# Interface edits in a minibinder against a Yersinia tail fiber assembly protein

The target was a tail fiber assembly protein from Yersinia.

Target sequence: MNDIWTGTAWEIDQQALKARHIATASQQKTALINQVSDHINILHDAIAIDNQQTDIQQLAALKQYRVALMRIDPDTAPEIDWPALPQ

Starting binder sequence: SSPEMQKKLKKYMKVFINFFKNALKQEAGDDHDELIKDTAAIVKDIMEMLIGKENKKIIDDFVKEFKKRAKVEAPKFKAAIA

A model of the two together, with the target as the first chain:
Amino acid sequence: MNDIWTGTAWEIDQQALKARHIATASQQKTALINQVSDHINILHDAIAIDNQQTDIQQLAALKQYRVALMRIDPDTAPEIDWPALPQ
Amino acid sequence: SSPEMQKKLKKYMKVFINFFKNALKQEAGDDHDELIKDTAAIVKDIMEMLIGKENKKIIDDFVKEFKKRAKVEAPKFKAAIA
Repeated sequence: MNDIWTGTAWEIDQQALKARHIATASQQKTALINQVSDHINILHDAIAIDNQQTDIQQLAALKQYRVALMRIDPDTAPEIDWPALPQ
Repeated sequence: SSPEMQKKLKKYMKVFINFFKNALKQEAGDDHDELIKDTAAIVKDIMEMLIGKENKKIIDDFVKEFKKRAKVEAPKFKAAIA
């Protein structure tokens, strides 16, 4: 019975490393989206009670940040340009 | 719409245009259509929260006016900070 070799040890190690980077980036993306969504909900409640102009500006900035997060492709890990948290 | 609503809409337009200008400072290039589209979606979401989804025509007209102003203002603002 002949074993069929389909890659070098270096190639297999790089595939495993890449898969780990993708999984980590996917988890980070989900965590950051959940965290900012909670902040957005808090600002929604605050604005409903006290319609302050600075809170509206902050809400817009957080929504922009969340859009940028949603566009992150974890398959490009570890070369990911994570958006900065506003303020 | 009522005079009170018109006053609110003028205030909100100023806030959103200022927000757009700040976002534009970080944008490269001369084609800002994607930034305008993304910002307009955010503006729509916040307006629905501020004045209620039942005011759909007012919100749609507001978002249309925002896009119009953003398209006019983007090249002027980029030229001024160049």

All structures and binding effects are model predictions, and experiments might show otherwise.

## Lys11Leu

Lys11, in the binder's first helix, grazed target Asn51. Replacing it with leucine left the score essentially unchanged, so the starting design remained the template. Leu11 lay against target Gln53, but a nonpolar contact with this polar residue apparently added little.

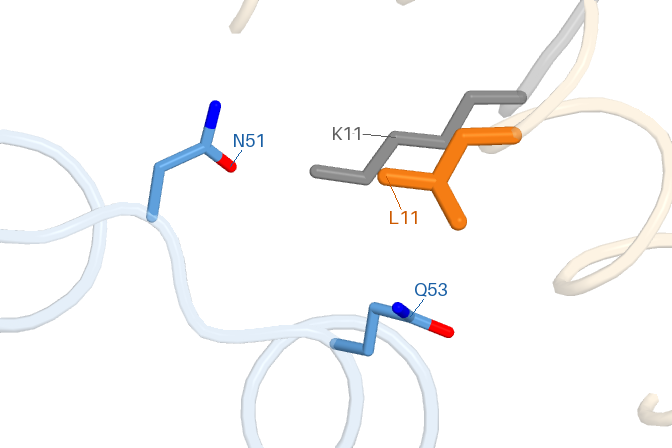
Lys11Leu is shown with the old side chain gray, the new one orange, and target Asn51 and Gln53 blue. These views use one predicted model apiece and draw its polar contacts as dashes; the text follows the consensus of the predictions, so the two can differ.

## Val15Ile

Binder Val15, resting against target Gln53 and Ile56 from the first helix, became isoleucine. The mutant scored about level with the template and was not kept. Ile15 touched target Gln53 and Gln57, seemingly trading one contact for another.

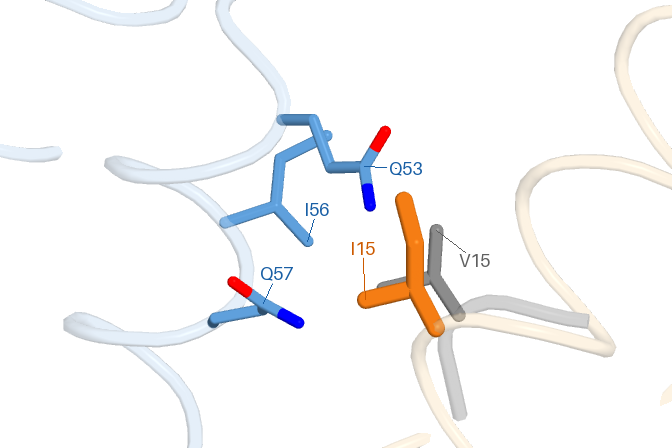
Val15Ile is shown beside target Gln53, Ile56 and Gln57.

## Ile46Gln + Met49Leu

Both edits lay in the binder's second helix, where Ile46 contacted target Leu59, Ala60 and Lys63, and Met49 contacted target His44, Ile47 and Leu59. By the score, the mutant was far inferior. It could not be placed reliably on the target. A polar amide probably suited this largely nonpolar patch poorly, although the edits were not separated.

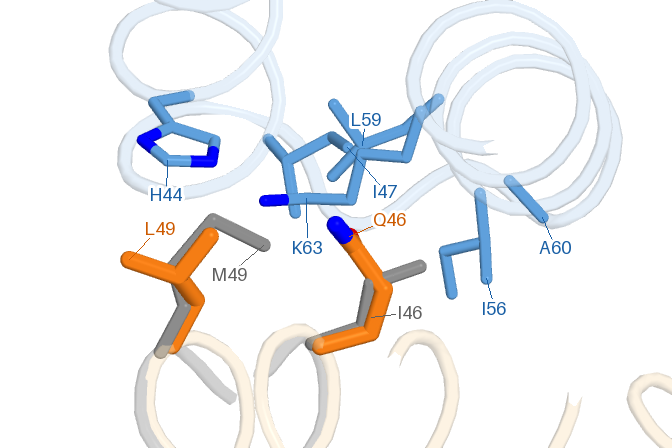
Ile46Gln + Met49Leu is overlaid on the template's pose, with target His44, Ile47, Ile56, Leu59, Ala60 and Lys63.

## Glu34Gln

This edit neutralized binder Glu34, which formed a salt bridge from the second helix to target Arg71. The mutant was superior by the score and became the template. Gln34 only brushed the arginine, so the contacts did not explain the gain. Binder Asp38 also paired with Arg71, perhaps making another acid dispensable.

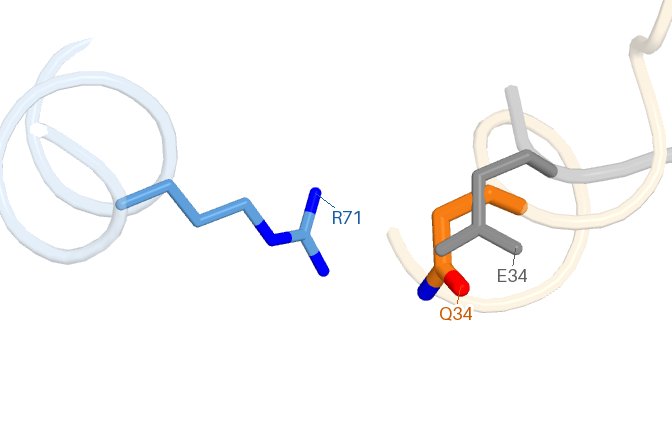
Glu34Gln is shown next to target Arg71.

## Phe19His + Ile42His

Histidines replaced binder Phe19 (first helix), which covered target Ala60, Ala61 and Gln64, and binder Ile42 (second helix), which met target Ala60, Lys63 and Gln64. The pair proved inferior by the score. The binder adopted a different pose, with His19 against the target's own Ile42 and hydrogen-bonded to target Asp45, and His42 skimming target Asp38. The original alanine-rich surface presumably offered polar rings few partners.

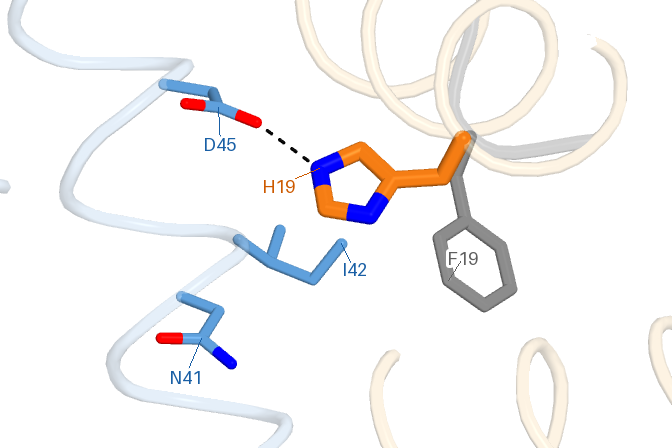
Phe19His is shown with the template overlaid on the new pose, near target Asn41, Ile42 and Asp45.

## Tyr12Arg + Leu50Gln

Binder Tyr12 and Leu50 converged on target Ile56 from separate helices, and the tyrosine also hydrogen-bonded to target Asn51. Substituting arginine and glutamine gave a mutant far inferior by the score. No dependable pose emerged, possibly because Ile56 lost nonpolar cover from both helices.

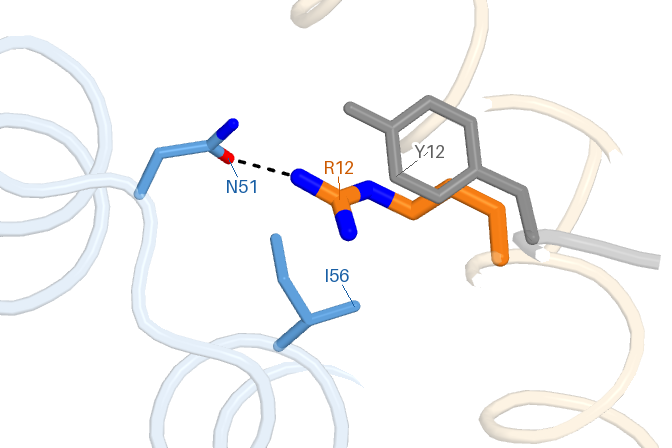
Tyr12Arg is shown with target Asn51 and Ile56.

## Ile46Met

Methionine replaced binder Ile46 opposite target Leu59, Ala60 and Lys63. The score ranked this mutant far inferior to the template, and its placement was uncertain. Since methionine is also nonpolar, the site probably depended on isoleucine's branched shape.

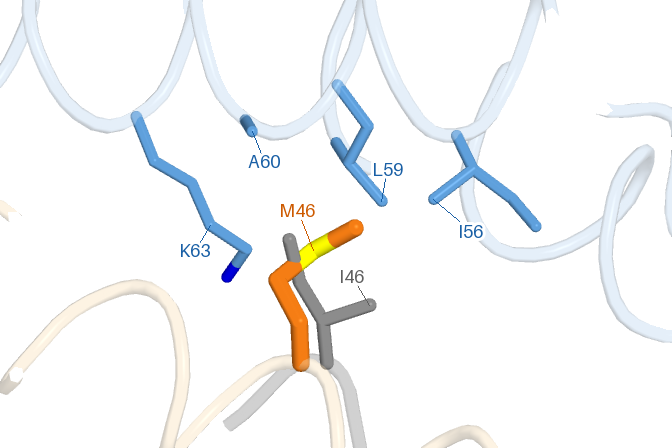
Ile46Met is shown among target Ile56, Leu59, Ala60 and Lys63.

## Phe19Glu + Ile42Val

Binder Phe19 and Ile42, which shared target Ala60 and Gln64, became glutamate and valine. The result was greatly inferior by the score, with no well-defined complex. Burying a charge against alanines would be costly, and valine may have left a gap, but neither effect was isolated.

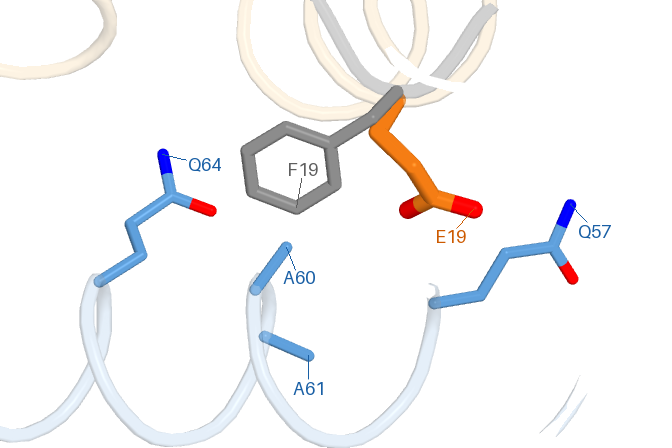
Phe19Glu is overlaid on the template's pose, with target Gln57, Ala60, Ala61 and Gln64.

## Tyr12Leu + Ile46Trp

Leucine replaced binder Tyr12, the partner of target Asn51 and Ile56, while tryptophan replaced binder Ile46 over target Leu59, Ala60 and Lys63. This combination was far inferior by the score, and its pose was unresolved. Leucine could not supply tyrosine's hydrogen bond, and tryptophan was plausibly too bulky.

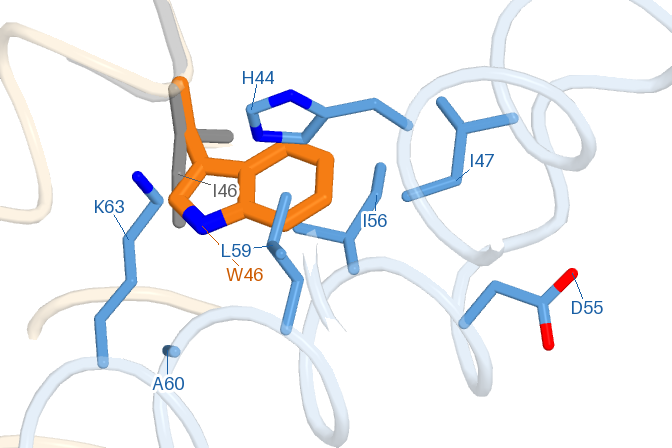
Ile46Trp is overlaid on the template's pose, with target His44, Ile47, Asp55, Ile56, Leu59, Ala60 and Lys63.

## Ile46Val

This edit shortened binder Ile46 by one carbon where it met target Leu59, Ala60 and Lys63. By the score, valine was far inferior, and the binder had no reliable position. Branching was preserved, which suggested that isoleucine's reach mattered as well as its shape.

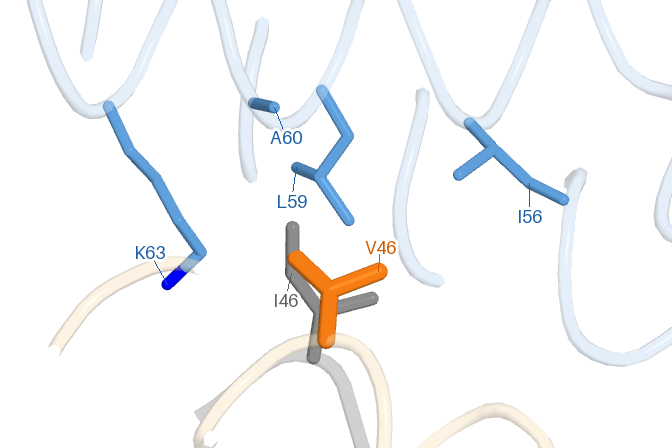
Ile46Val is shown facing target Ile56, Leu59, Ala60 and Lys63.

## Val15Ile + Ile46Ala

Binder Val15, touching target Gln53, Ile56 and Gln57 in this template, was enlarged, while binder Ile46, against target Leu59, Ala60 and Lys63, was cut to alanine. The mutant came out far inferior by the score and lacked a trustworthy pose. Because Val15Ile alone had been neutral on the earlier template, lost packing at position 46 was the likelier cause.

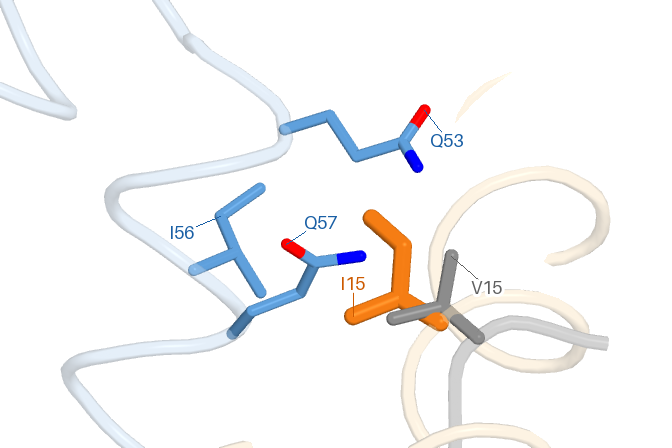
Val15Ile is shown with target Gln53, Ile56 and Gln57.

## Ala23Val + Asp38His

Binder Ala23 (first helix) lightly touched target Gln64, and binder Asp38 (second helix) formed a salt bridge with target Arg71. With valine and histidine in their places, the design was far inferior by the score. Its docking was uncertain. Loss of the remaining salt bridge to Arg71, crowding at position 23, or both could have been responsible.

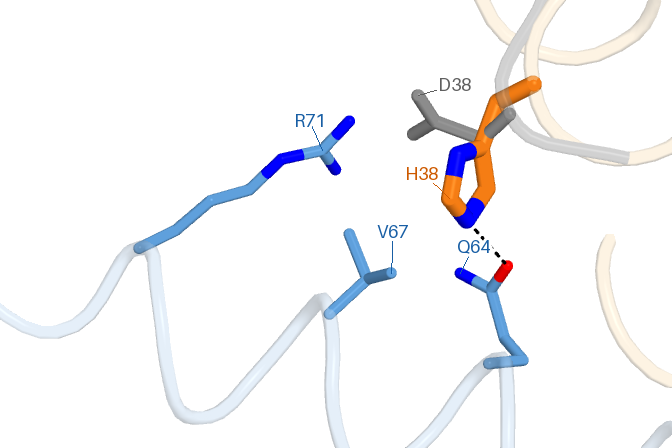
Asp38His is shown near target Gln64, Val67 and Arg71.

## Val15Leu + Ile42Val

Leucine replaced binder Val15 beside target Gln53, Ile56 and Gln57, and valine replaced binder Ile42 beside target Ala60, Lys63 and Gln64. The score placed the mutant as greatly inferior, and no credible arrangement was found. Both edits preserved nonpolar character, suggesting a poorer steric fit at one or both sites.

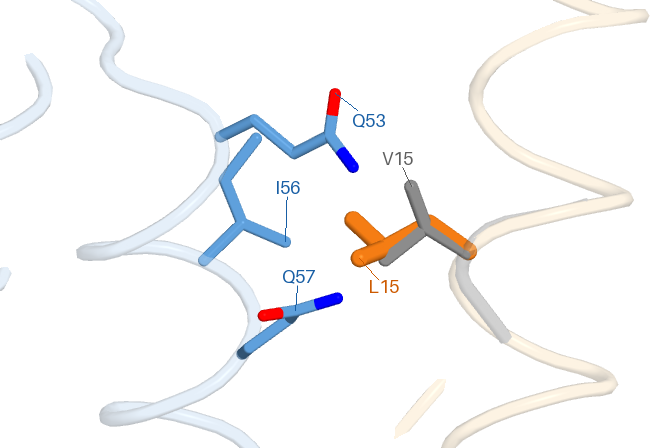
Val15Leu is overlaid on the template's pose, with target Gln53, Ile56 and Gln57.

## Lys11Gln

Binder Lys11, which leaned on target Gln53 in this template, became glutamine. Superior by the score, the mutant became the template, retaining Glu34Gln. Gln11 made only marginal contact with Gln53, leaving the reason unclear. Leucine had removed the same charge without benefit, so the amide may have better suited these polar surroundings.

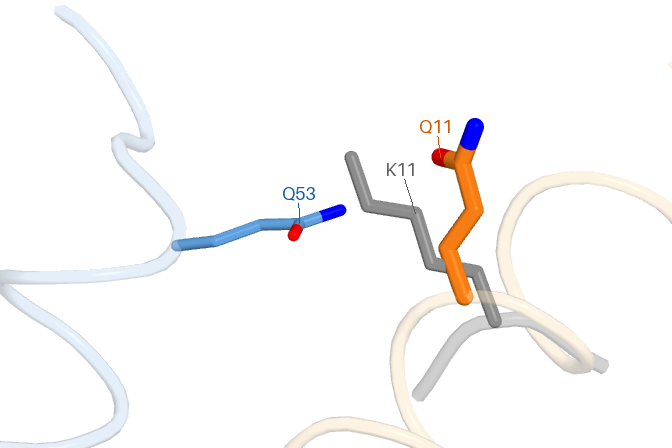
Lys11Gln is shown beside target Gln53.

## Ala23Lys

Lysine replaced binder Ala23, which just reached target Gln64. This mutant was far inferior by the score. The binder shifted to another pose, in which Lys23 formed a salt bridge with target Asp38. A long, charged side chain may have fitted the original site poorly while favoring the alternative.

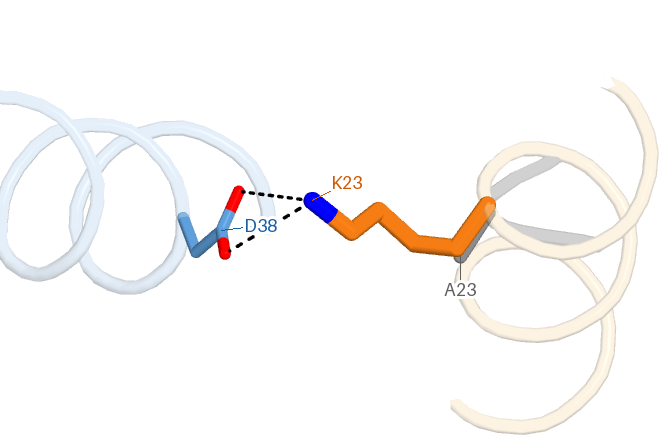
Ala23Lys is shown with the template overlaid on the new pose, next to target Asp38.

## Glu27Phe + Thr39Ala

Neither Glu27, in a binder loop, nor Thr39, in its second helix, contacted the target consistently. Changing them to phenylalanine and alanine produced a design superior by the score, and both edits were kept. Phe27 settled against target Gln64, Ala68 and Pro83, while Ala39 grazed target Gln64. Binder Gln34 and Asp38 also gained packing against target Arg71 and Val67, respectively. The ring plausibly extended the nonpolar interface and alanine may have allowed a closer approach, but neither was tested alone.

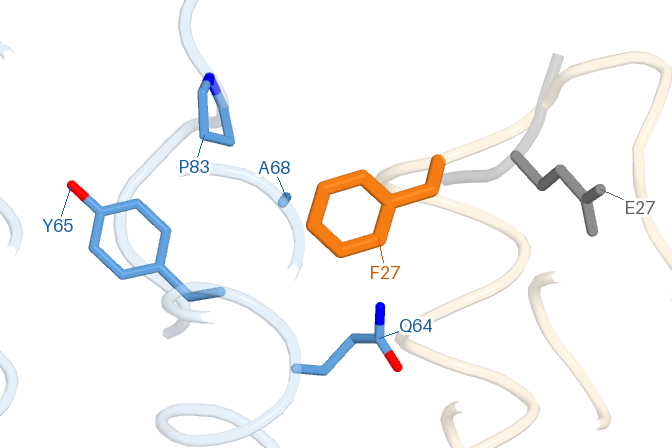
Glu27Phe is shown among target Gln64, Tyr65, Ala68 and Pro83.

## Lys11Gln + Glu27Phe + Glu34Gln + Thr39Ala

The best design combined these edits. It was far superior to the start by the score, and its interface was predicted with confidence.

Final binder sequence: SSPEMQKKLKQYMKVFINFFKNALKQFAGDDHDQLIKDAAAIVKDIMEMLIGKENKKIIDDFVKEFKKRAKVEAPKFKAAIA

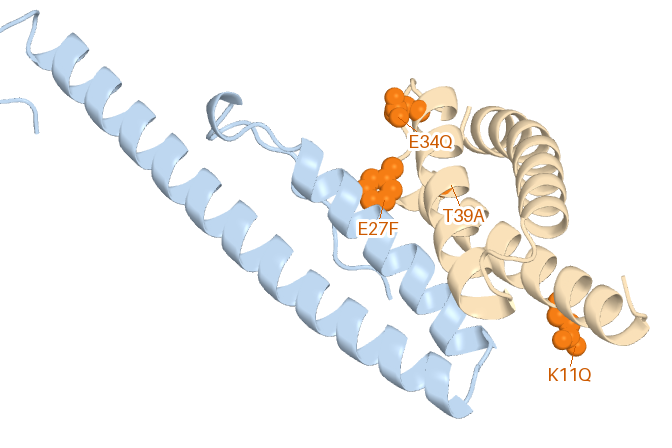
The final complex is shown with the target pale blue, the binder pale orange, and side chains that differ from the start as orange spheres.

The predictions favored a closely fitted nonpolar face against the target's helices. Binder Tyr12, Val15, Phe16 and Leu50 gathered around target Ile56. Binder Phe19, Ile42 and Ile46 covered target Ala60 and its neighbors, and binder Met49 reached target His44, Ile47 and Leu59. The evidence was clearest for isoleucine at position 46, where even methionine or valine was far inferior, whereas position 15 accepted valine or isoleucine.

Around this core, the predictions favored glutamine at binder positions 11 and 34, and an aromatic ring at 27 together with alanine at 39. In the final model, binder Gln11, Tyr12 and Gln26 hydrogen-bonded to target Gln53, Asn51 and the Ala84 backbone, respectively, and binder Asp38 kept its salt bridge to target Arg71. The predictions disfavored mutants that put polar or charged groups into the core, reshaped binder Ile46 or enlarged binder Ala23. Mutants replacing binder Tyr12, Phe19, Asp38 or Ile42 were also disfavored, although those positions were only tested in paired edits.